# Mutations in a minibinder against a cyanobacterial glyoxalase

The binder covers a largely hydrophobic stretch of β-strands on a glyoxalase from Cyanophyceae, together with the loops and charged helical residues beside it. Two strands of the 63-residue binder pair with target strands, while its helices cover the neighboring surface. All structures and binding effects described here come from prediction, not from laboratory measurement.

Target sequence: MQYAHALVTIAAVNFENLVNFYTKLLEQNPANLIPNVYAEFQLAGLRLGIFKPKQIHESEFNISANSPLSLCLEVSNLELAIAHLAFLGYPPPGEITTASHGREIYAYDPNGNRLILHQSHN

Starting binder sequence: MKVRLRLRTEESSPRSLDEFLDRFDDEVVRFFRRRFGFDDDDDVLPLWLKNSRGINTLVILYK

Structure prediction before any mutation:
Amino acid sequence: MQYAHALVTIAAVNFENLVNFYTKLLEQNPANLIPNVYAEFQLAGLRLGIFKPKQIHESEFNISANSPLSLCLEVSNLELAIAHLAFLGYPPPGEITTASHGREIYAYDPNGNRLILHQSHN
Amino acid sequence: MKVRLRLRTEESSPRSLDEFLDRFDDEVVRFFRRRFGFDDDDDVLPLWLKNSRGINTLVILYK
């Protein structure tokens, strides 16, 4: 593979709100922060960036229920992760389902980007 | 915490790196240039992730 690493950036017109959500969810401060315009978190396997788009481009960054990607977070205790999201004000709207190698549930960040919380069988 | 991506829609490439970088504030572009270089065409692979309403996510693959 020519490329070994990924930076995945999501647009946030309401930048501070989304950065605060991920700071609390991931229980880490941004690894890189440019005030008001960019924040970056180091996760296992990729980096997650949040950026405020230029005003002239805001209309092309529309968050919808059919987000083009989901961030799948592997958690050690699915019920505790659900409770954590509920405490943050974003309780998952659906139910836990059985996936191929564990249990999972869909969740959504303040901008409607989908998260998948997954707990492996082990 | 292990992290994976699931894509639900089509990915595509921007027409140029400059078109891709134009979505970010100039200060962010300067930070990316220091970090990724952008001197050679294959230093990074920029990607759009799109749904039926437009571009929602910008991805940089890097070495």
């Amino acid at each position: 593979m020519q490329y070994a690493h990924a930076l995945v950036t999501i647009a946030a017109v309401n930048f501070e709100n989304l950065v605060n959500f991920y700071t609390k969810l991931l229980e880490q401060n941004p690894a890189n922060l440019i005030p008001n315009v960019y924040a970056e978190f180091q996760l296992a396997g990729l980096r997650l960036g949040i950026f405020k788009p230029k005003q002239i481009h805001e209309s092309e960054f529309n968050i919808s229920a059919n987000s083009p990607l989901s961030l799948c977070l592997e958690v050690s205790n699915l019920e505790l992760a659900i409770a954590h999201l509920a405490f943050l004000g974003y309780p998952p709207p659906g139910e836990i389902t059985t996936a191929s190698h564990g249990r999972e549930i869909y969740a959504y960040d303040p901008n409607g980007n989908r998260l998948i919380l997954h707990q492996s069988h082990n | 915490m292990k992290v994976r991506l699931r894509l639900r829609t089509e990915e595509s490439s921007p027409r140029s790196l400059d078109e891709f970088l134009d979505r970010f504030d100039d200060e962010v572009v300067r930070f990316f240039r220091r970090r990724f270089g952008f001197d050679d065409d294959d230093d990074v692979l920029p990607l759009w992730l799109k749904n039926s309403r437009g571009i929602n996510t910008l991805v940089i693959l890097y070495k």

Each trial mutates the reference, the best design so far, and is compared with it. Mutated positions always belong to the binder.

## 1. Arg4 and Tyr62

Glutamate in place of Arg4 and phenylalanine in place of Tyr62 give a large predicted loss. Both strand positions keep their backbone hydrogen bonds. However, position 4 loses its packing on target Cys72 and its salt bridge to target Glu74, and now brings a like charge to that acidic site. Phe62 trades target Ala6 for Leu7. The charge reversal is a plausible cause, though it is not tested alone.

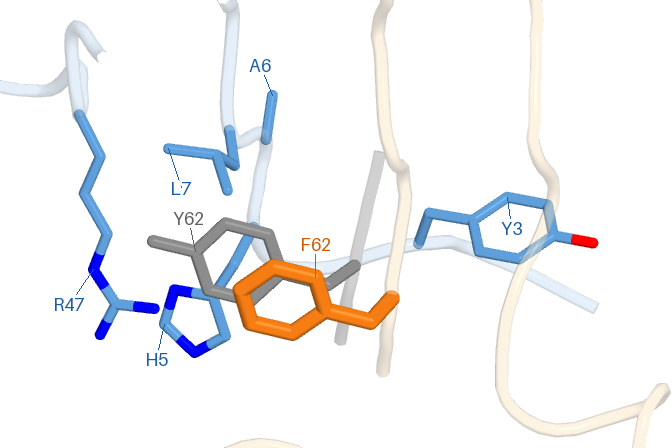
Phenylalanine in place of Tyr62 near target His5, Ala6 and Leu7, with the old side chain gray, the new one orange and target residues blue. In every panel, a dashed line is a polar contact in that particular model; a bond that most other predictions lack is treated as absent in the text.

## 2. Glu27 and Leu49

With asparagine in place of Glu27 and phenylalanine in place of Leu49, predicted binding is essentially unchanged. In the second helix, the shorter Asn27 only grazes target Ile34, against which glutamate rests. Phe49 covers target Pro68 and Leu69 as leucine does, suggesting room for a larger hydrophobic group without evident benefit.

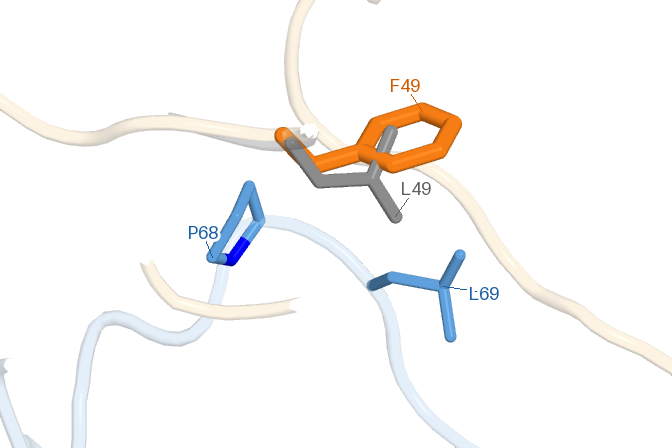
Phenylalanine in place of Leu49 beside target Pro68 and Leu69.

## 3. Asp42 and Lys63

The design with leucine in place of Asp42 and tyrosine in place of Lys63 comes out behind in the prediction. Loop position 42 loses its backbone hydrogen bond to target Tyr3. The terminal Tyr63 extends its packing from Tyr3 to target Met1 and Gln2, but covering more of this possibly mobile chain end brings no net gain.

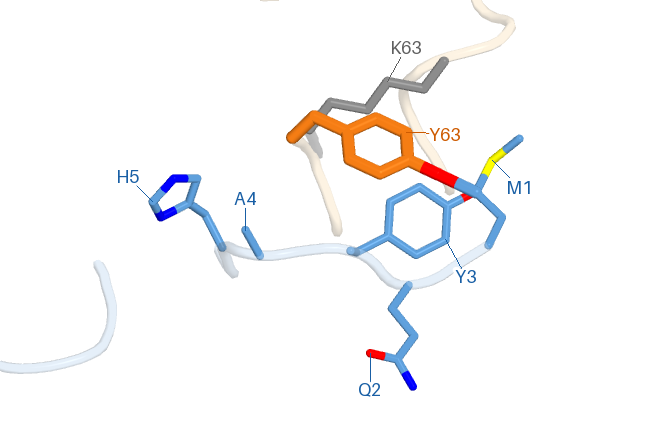
Tyrosine in place of Lys63 near target Met1, Gln2 and Tyr3.

## 4. Leu49 and Ile60

Methionine in place of Leu49 and serine in place of Ile60 are predicted to destabilize the complex greatly. The variant has no reliable bound arrangement from which to read contacts. In the reference, Leu49 lies against target Pro68 and Leu69, and Ile60 against target Leu7. A small polar serine may be a poor fit for the fourth strand's hydrophobic surroundings.

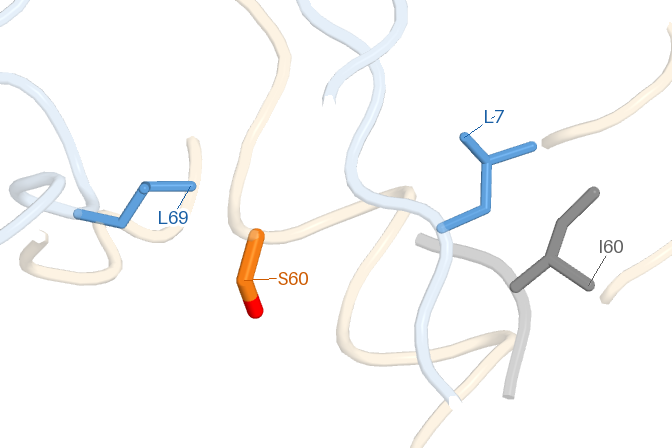
Serine in place of Ile60, overlaid on the reference pose, near target Leu7 and Leu69.

## 5. Asp26 and Phe32

Glutamate in place of Asp26 and leucine in place of Phe32 leave predicted binding about level. In the second helix, Glu26 gives up the salt bridge to target Lys54. Leu32 no longer packs on target Tyr38 and just brushes Leu7. Neither original contact appears essential.

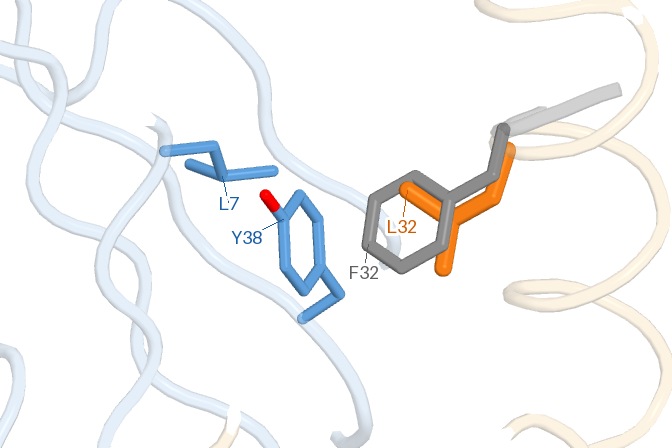
Leucine in place of Phe32 near target Leu7 and Tyr38.

## 6. Arg23 and Ile60

With leucine in place of Arg23 and tyrosine in place of Ile60, predicted binding is much weaker. Leu23, in the first helix, keeps target His57 and Phe61 and adds Phe51, but cannot form arginine's salt bridge to Glu60. Tyr60 retains its backbone bond to target Leu7 without the side-chain packing, and the binder's contacts with target Tyr3 thin out. Lost charge pairing or an ill-fitting ring could each contribute.

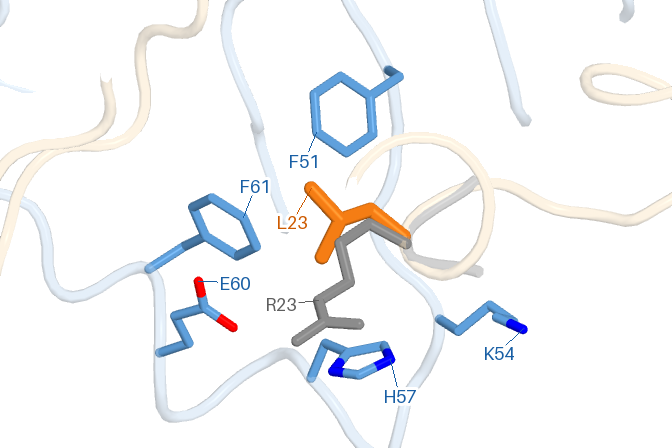
Leucine in place of Arg23 among target Phe51, Lys54, His57, Glu60 and Phe61.

## 7. Thr57 and Ile60

Alanine in place of Thr57 and leucine in place of Ile60 yield a predicted gain, and this design becomes the reference. Local contacts do not explain it: Ala57 loses threonine's packing on target Leu69, and Leu60 keeps only the backbone bond to target Leu7. Nearby, binder Ile55 gains packing on target Glu60 and a backbone hydrogen bond with Asn62, so the fourth strand may settle more favorably.

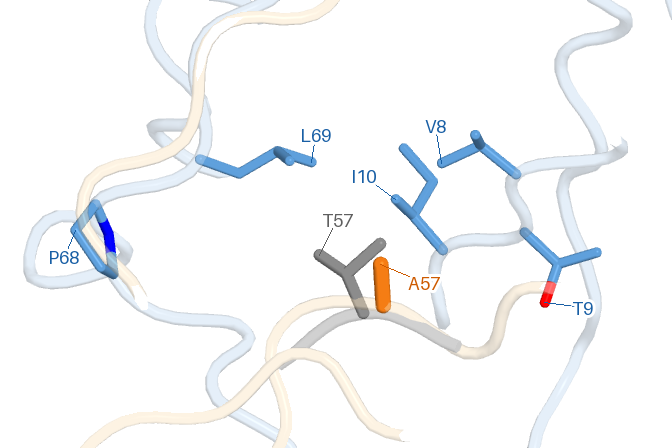
Alanine in place of Thr57 near target Val8, Thr9, Ile10 and Leu69.

## 8. Phe24 and Val28

Predicted binding is sharply reduced by glutamate in place of Phe24 and leucine in place of Val28. No dependable pose emerges. In the reference, loop residue Phe24 rests on target Thr9 and Phe51, and helical Val28 on target Val37 and Tyr38. Burying a carboxylate in this hydrophobic patch would be costly, and the longer leucine may also crowd it.

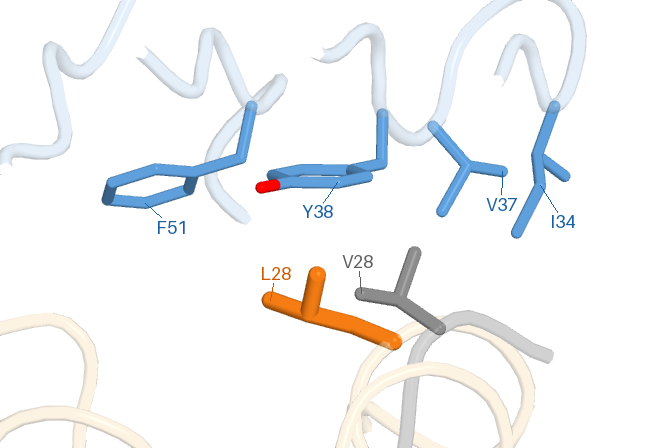
Leucine in place of Val28 near target Ile34, Val37, Tyr38 and Phe51.

## 9. Arg8 and Leu60

Methionine in place of Arg8 and alanine in place of Leu60 come out far behind in the prediction, with the binder's placement uncertain. The reference's loop residue Arg8 lies on target Pro68 near the like-charged Arg114, but removing its charge brings no net benefit here. Alanine, like serine earlier, may leave too little bulk at position 60 to support the strand.

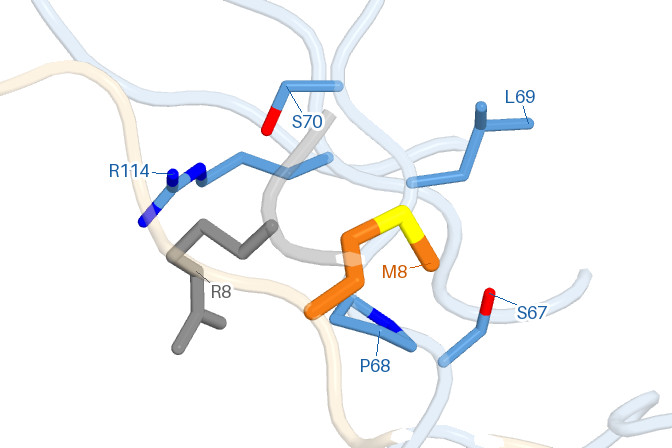
Methionine in place of Arg8, overlaid on the reference pose, near target Pro68 and Arg114.

## 10. Leu45 and Leu58

Lysine in place of Leu45 and isoleucine in place of Leu58 are predicted to stabilize the complex, and both carry forward into the new reference. Lys45, in the third strand, still packs on target Tyr3. Ile58 keeps its hydrogen bonds to target Thr9 and packing on Phe51 but loses Phe61, while binder Val28 gains target Ile34. These shifts offer no clear explanation. Isoleucine's preference for strands, or lysine's suitability for a partly exposed site, may help.

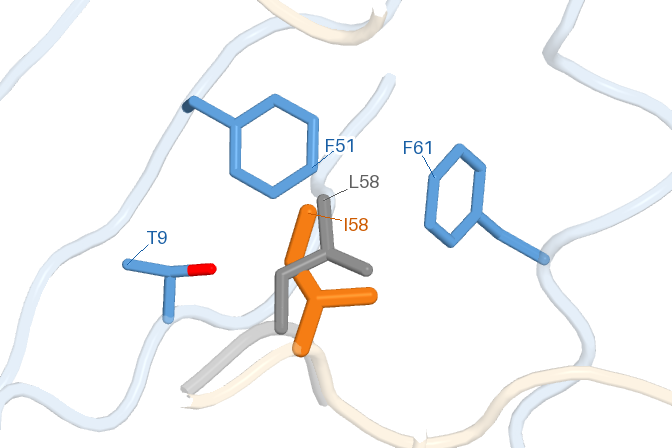
Isoleucine in place of Leu58 beside target Thr9, Phe51 and Phe61.

## 11. Asn56 and Tyr62

A large predicted loss follows from serine in place of Asn56 and histidine in place of Tyr62. In the fourth strand, Ser56 keeps target Pro68 but loses Ser67. His62 preserves the backbone pairing yet no longer packs on target His5 and Ala6. As in trial 1, Ala6 packing and the bond from binder Asp42 to target Tyr3 disappear, hinting that tyrosine helps seat this end of the binder.

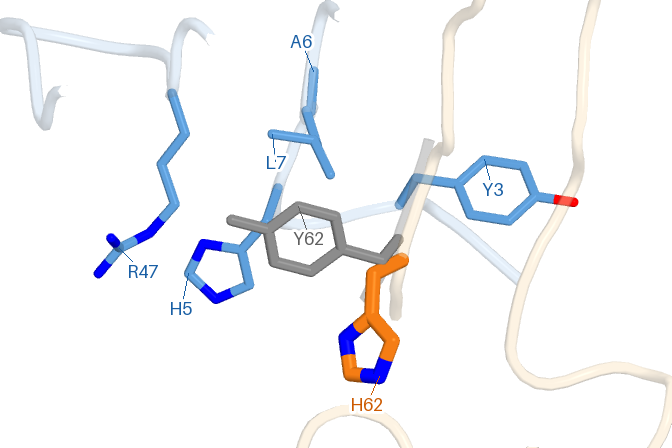
Histidine in place of Tyr62 near target Tyr3, His5 and Ala6.

## 12. Arg23 and Val44

Tyrosine in place of Arg23 and phenylalanine in place of Val44 make little difference to predicted binding. Tyr23 maintains packing on target His57, Glu60 and Phe61, and a hydrogen bond to Glu60 replaces the salt bridge, perhaps compensating for it. Strand position 44 scarcely reaches target Tyr3 with either side chain.

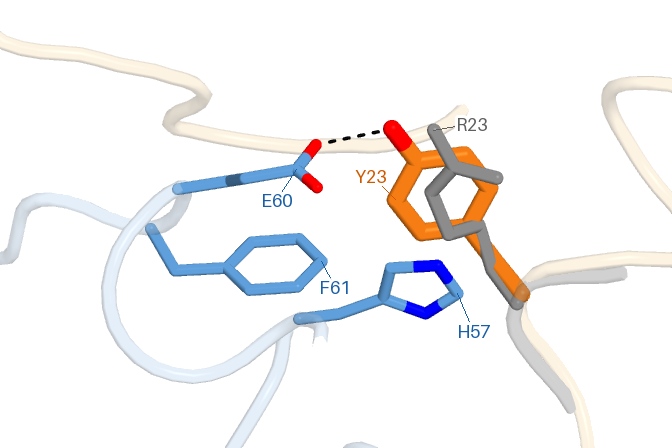
Tyrosine in place of Arg23 beside target His57, Glu60 and Phe61.

## 13. Lys2 and Arg35

With arginine in place of Lys2 and lysine in place of Arg35, the prediction stays about even. Arg2 adds packing on target Glu74 to the first strand's existing backbone bond. Helical Lys35 keeps the salt bridge to target Glu40 and remains close to the like-charged Arg47. Conserving both charges appears to conserve the interactions.

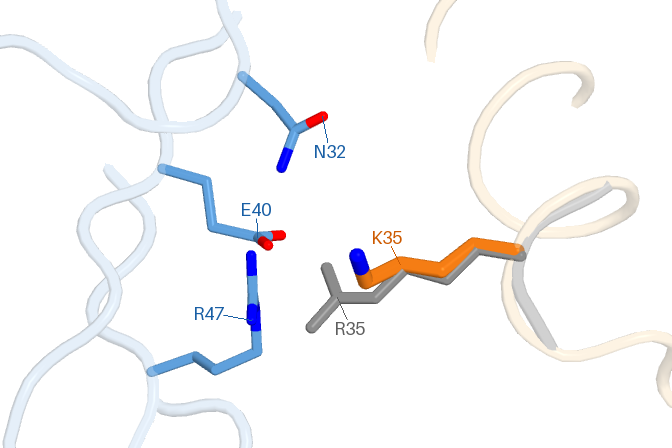
Lysine in place of Arg35 near target Asn32, Glu40 and Arg47.

## 14. Arg23 and Arg35

Combining tyrosine in place of Arg23 with lysine in place of Arg35 makes predicted binding weaker. Tyr23 again hydrogen-bonds to target Glu60, and Lys35 still pairs with target Glu40, so the contacts do not account for the decline. Each mutation is tolerated with a different partner, and small costs may be adding up.

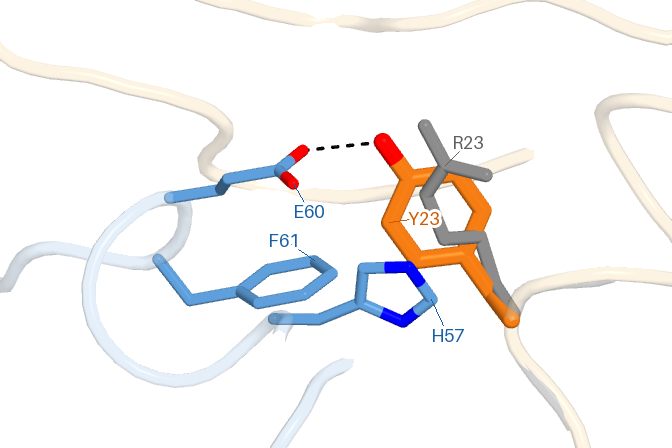
Tyrosine in place of Arg23 with target His57, Glu60 and Phe61.

## 15. Asp22 and Asn56

Glutamate in place of Asp22 and valine in place of Asn56 produce a predicted loss. Glu22, in the first helix, keeps its bonds to target Lys54 and also reaches His57. Val56 exchanges target Ser67 for Leu69. Meanwhile, binder Phe24 loses target Thr9 and binder Val28 loses target Ile34, suggesting that the helical region shifts unfavorably.

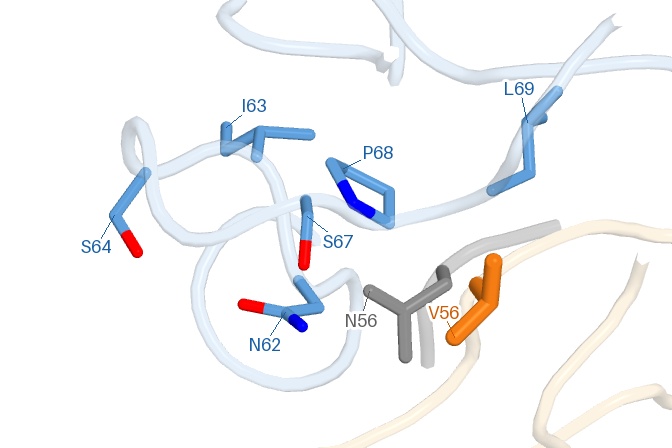
Valine in place of Asn56 near target Ser67, Pro68 and Leu69.

## 16. Val28 and Leu61

Methionine in place of Val28 and methionine in place of Leu61 leave predicted binding greatly reduced. Met61 packs on target Tyr3 and Ala6 as leucine does. Met28 keeps target Tyr38 but moves from Ile34 and Val37 toward Phe51, and binder Asp22 loses its salt bridge to target Lys54. Together with trial 8, this suggests that position 28 suits a compact side chain, although neither trial isolates it.

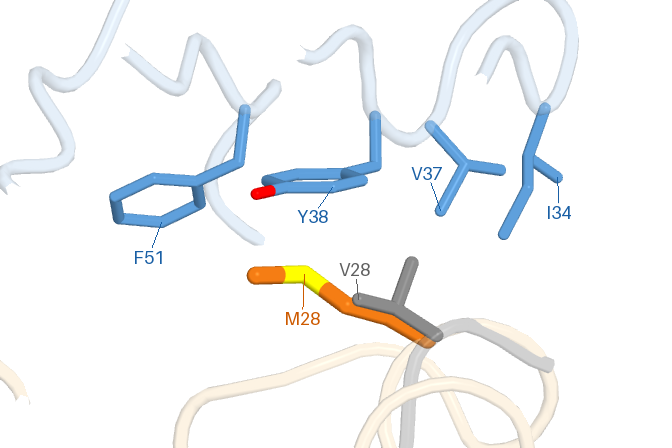
Methionine in place of Val28 among target Ile34, Val37, Tyr38 and Phe51.

## 17. Lys2 and Asp22

Arginine in place of Lys2 and glutamate in place of Asp22 are predicted to destabilize the complex. Arg2 again packs on target Glu74, while Glu22 rests on target His57 and loses the Lys54 salt bridge. That bridge survives in trial 15, so it cannot explain both declines. Both variants lose packing on target Thr9 and Ile34, consistent with the longer glutamate disturbing the helical region.

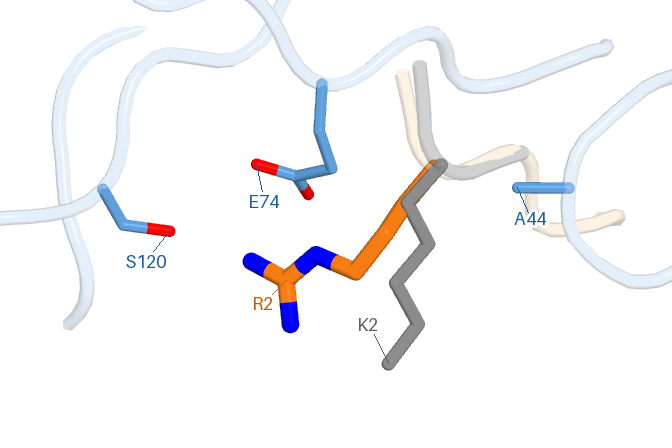
Arginine in place of Lys2 near target Ala44 and Glu74.

## The final design and what the target favors

The best design is the reference from trial 10, carrying Lys45, Ala57, Ile58 and Leu60. Its predicted binding is stronger than that of the start, and its interface is modelled with confidence.

Final binder sequence: MKVRLRLRTEESSPRSLDEFLDRFDDEVVRFFRRRFGFDDDDDVKPLWLKNSRGINAIVLLYK

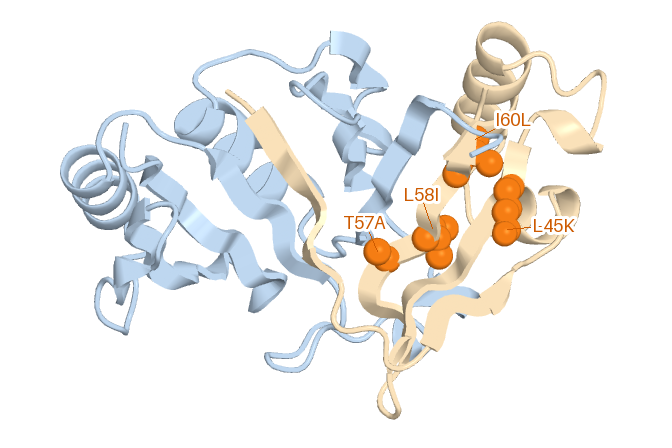
The final complex, with the target pale blue, the binder pale orange and side chains that differ from the start as orange spheres.

The predictions favor a binder that pairs its backbone with two target segments, Ala4 to Thr9 and Pro68 to Glu74. Along the first binder strand, hydrophobic Val3, Leu5 and Leu7 cover a leucine-rich target surface, while Arg4 and Arg6 meet target Glu74 and Glu104. The fourth strand fares best with alanine at 57, isoleucine at 58, leucine at 60 and tyrosine at 62. In the helical region, the favored arrangement sets Phe24 on target Phe51, compact Val28 against target Ile34, Val37 and Tyr38, and Asp22, Arg23 and Arg35 opposite complementary charges.

Because mutations come in pairs, individual preferences remain inferences. The predictions argue against acidic residues at binder positions 4 and 24, longer side chains at 22 and 28, very small or aromatic residues at 60, and replacing Tyr62. Positions 26, 27, 32 and 44 appear more permissive, and added contacts alone are no assurance of a predicted gain.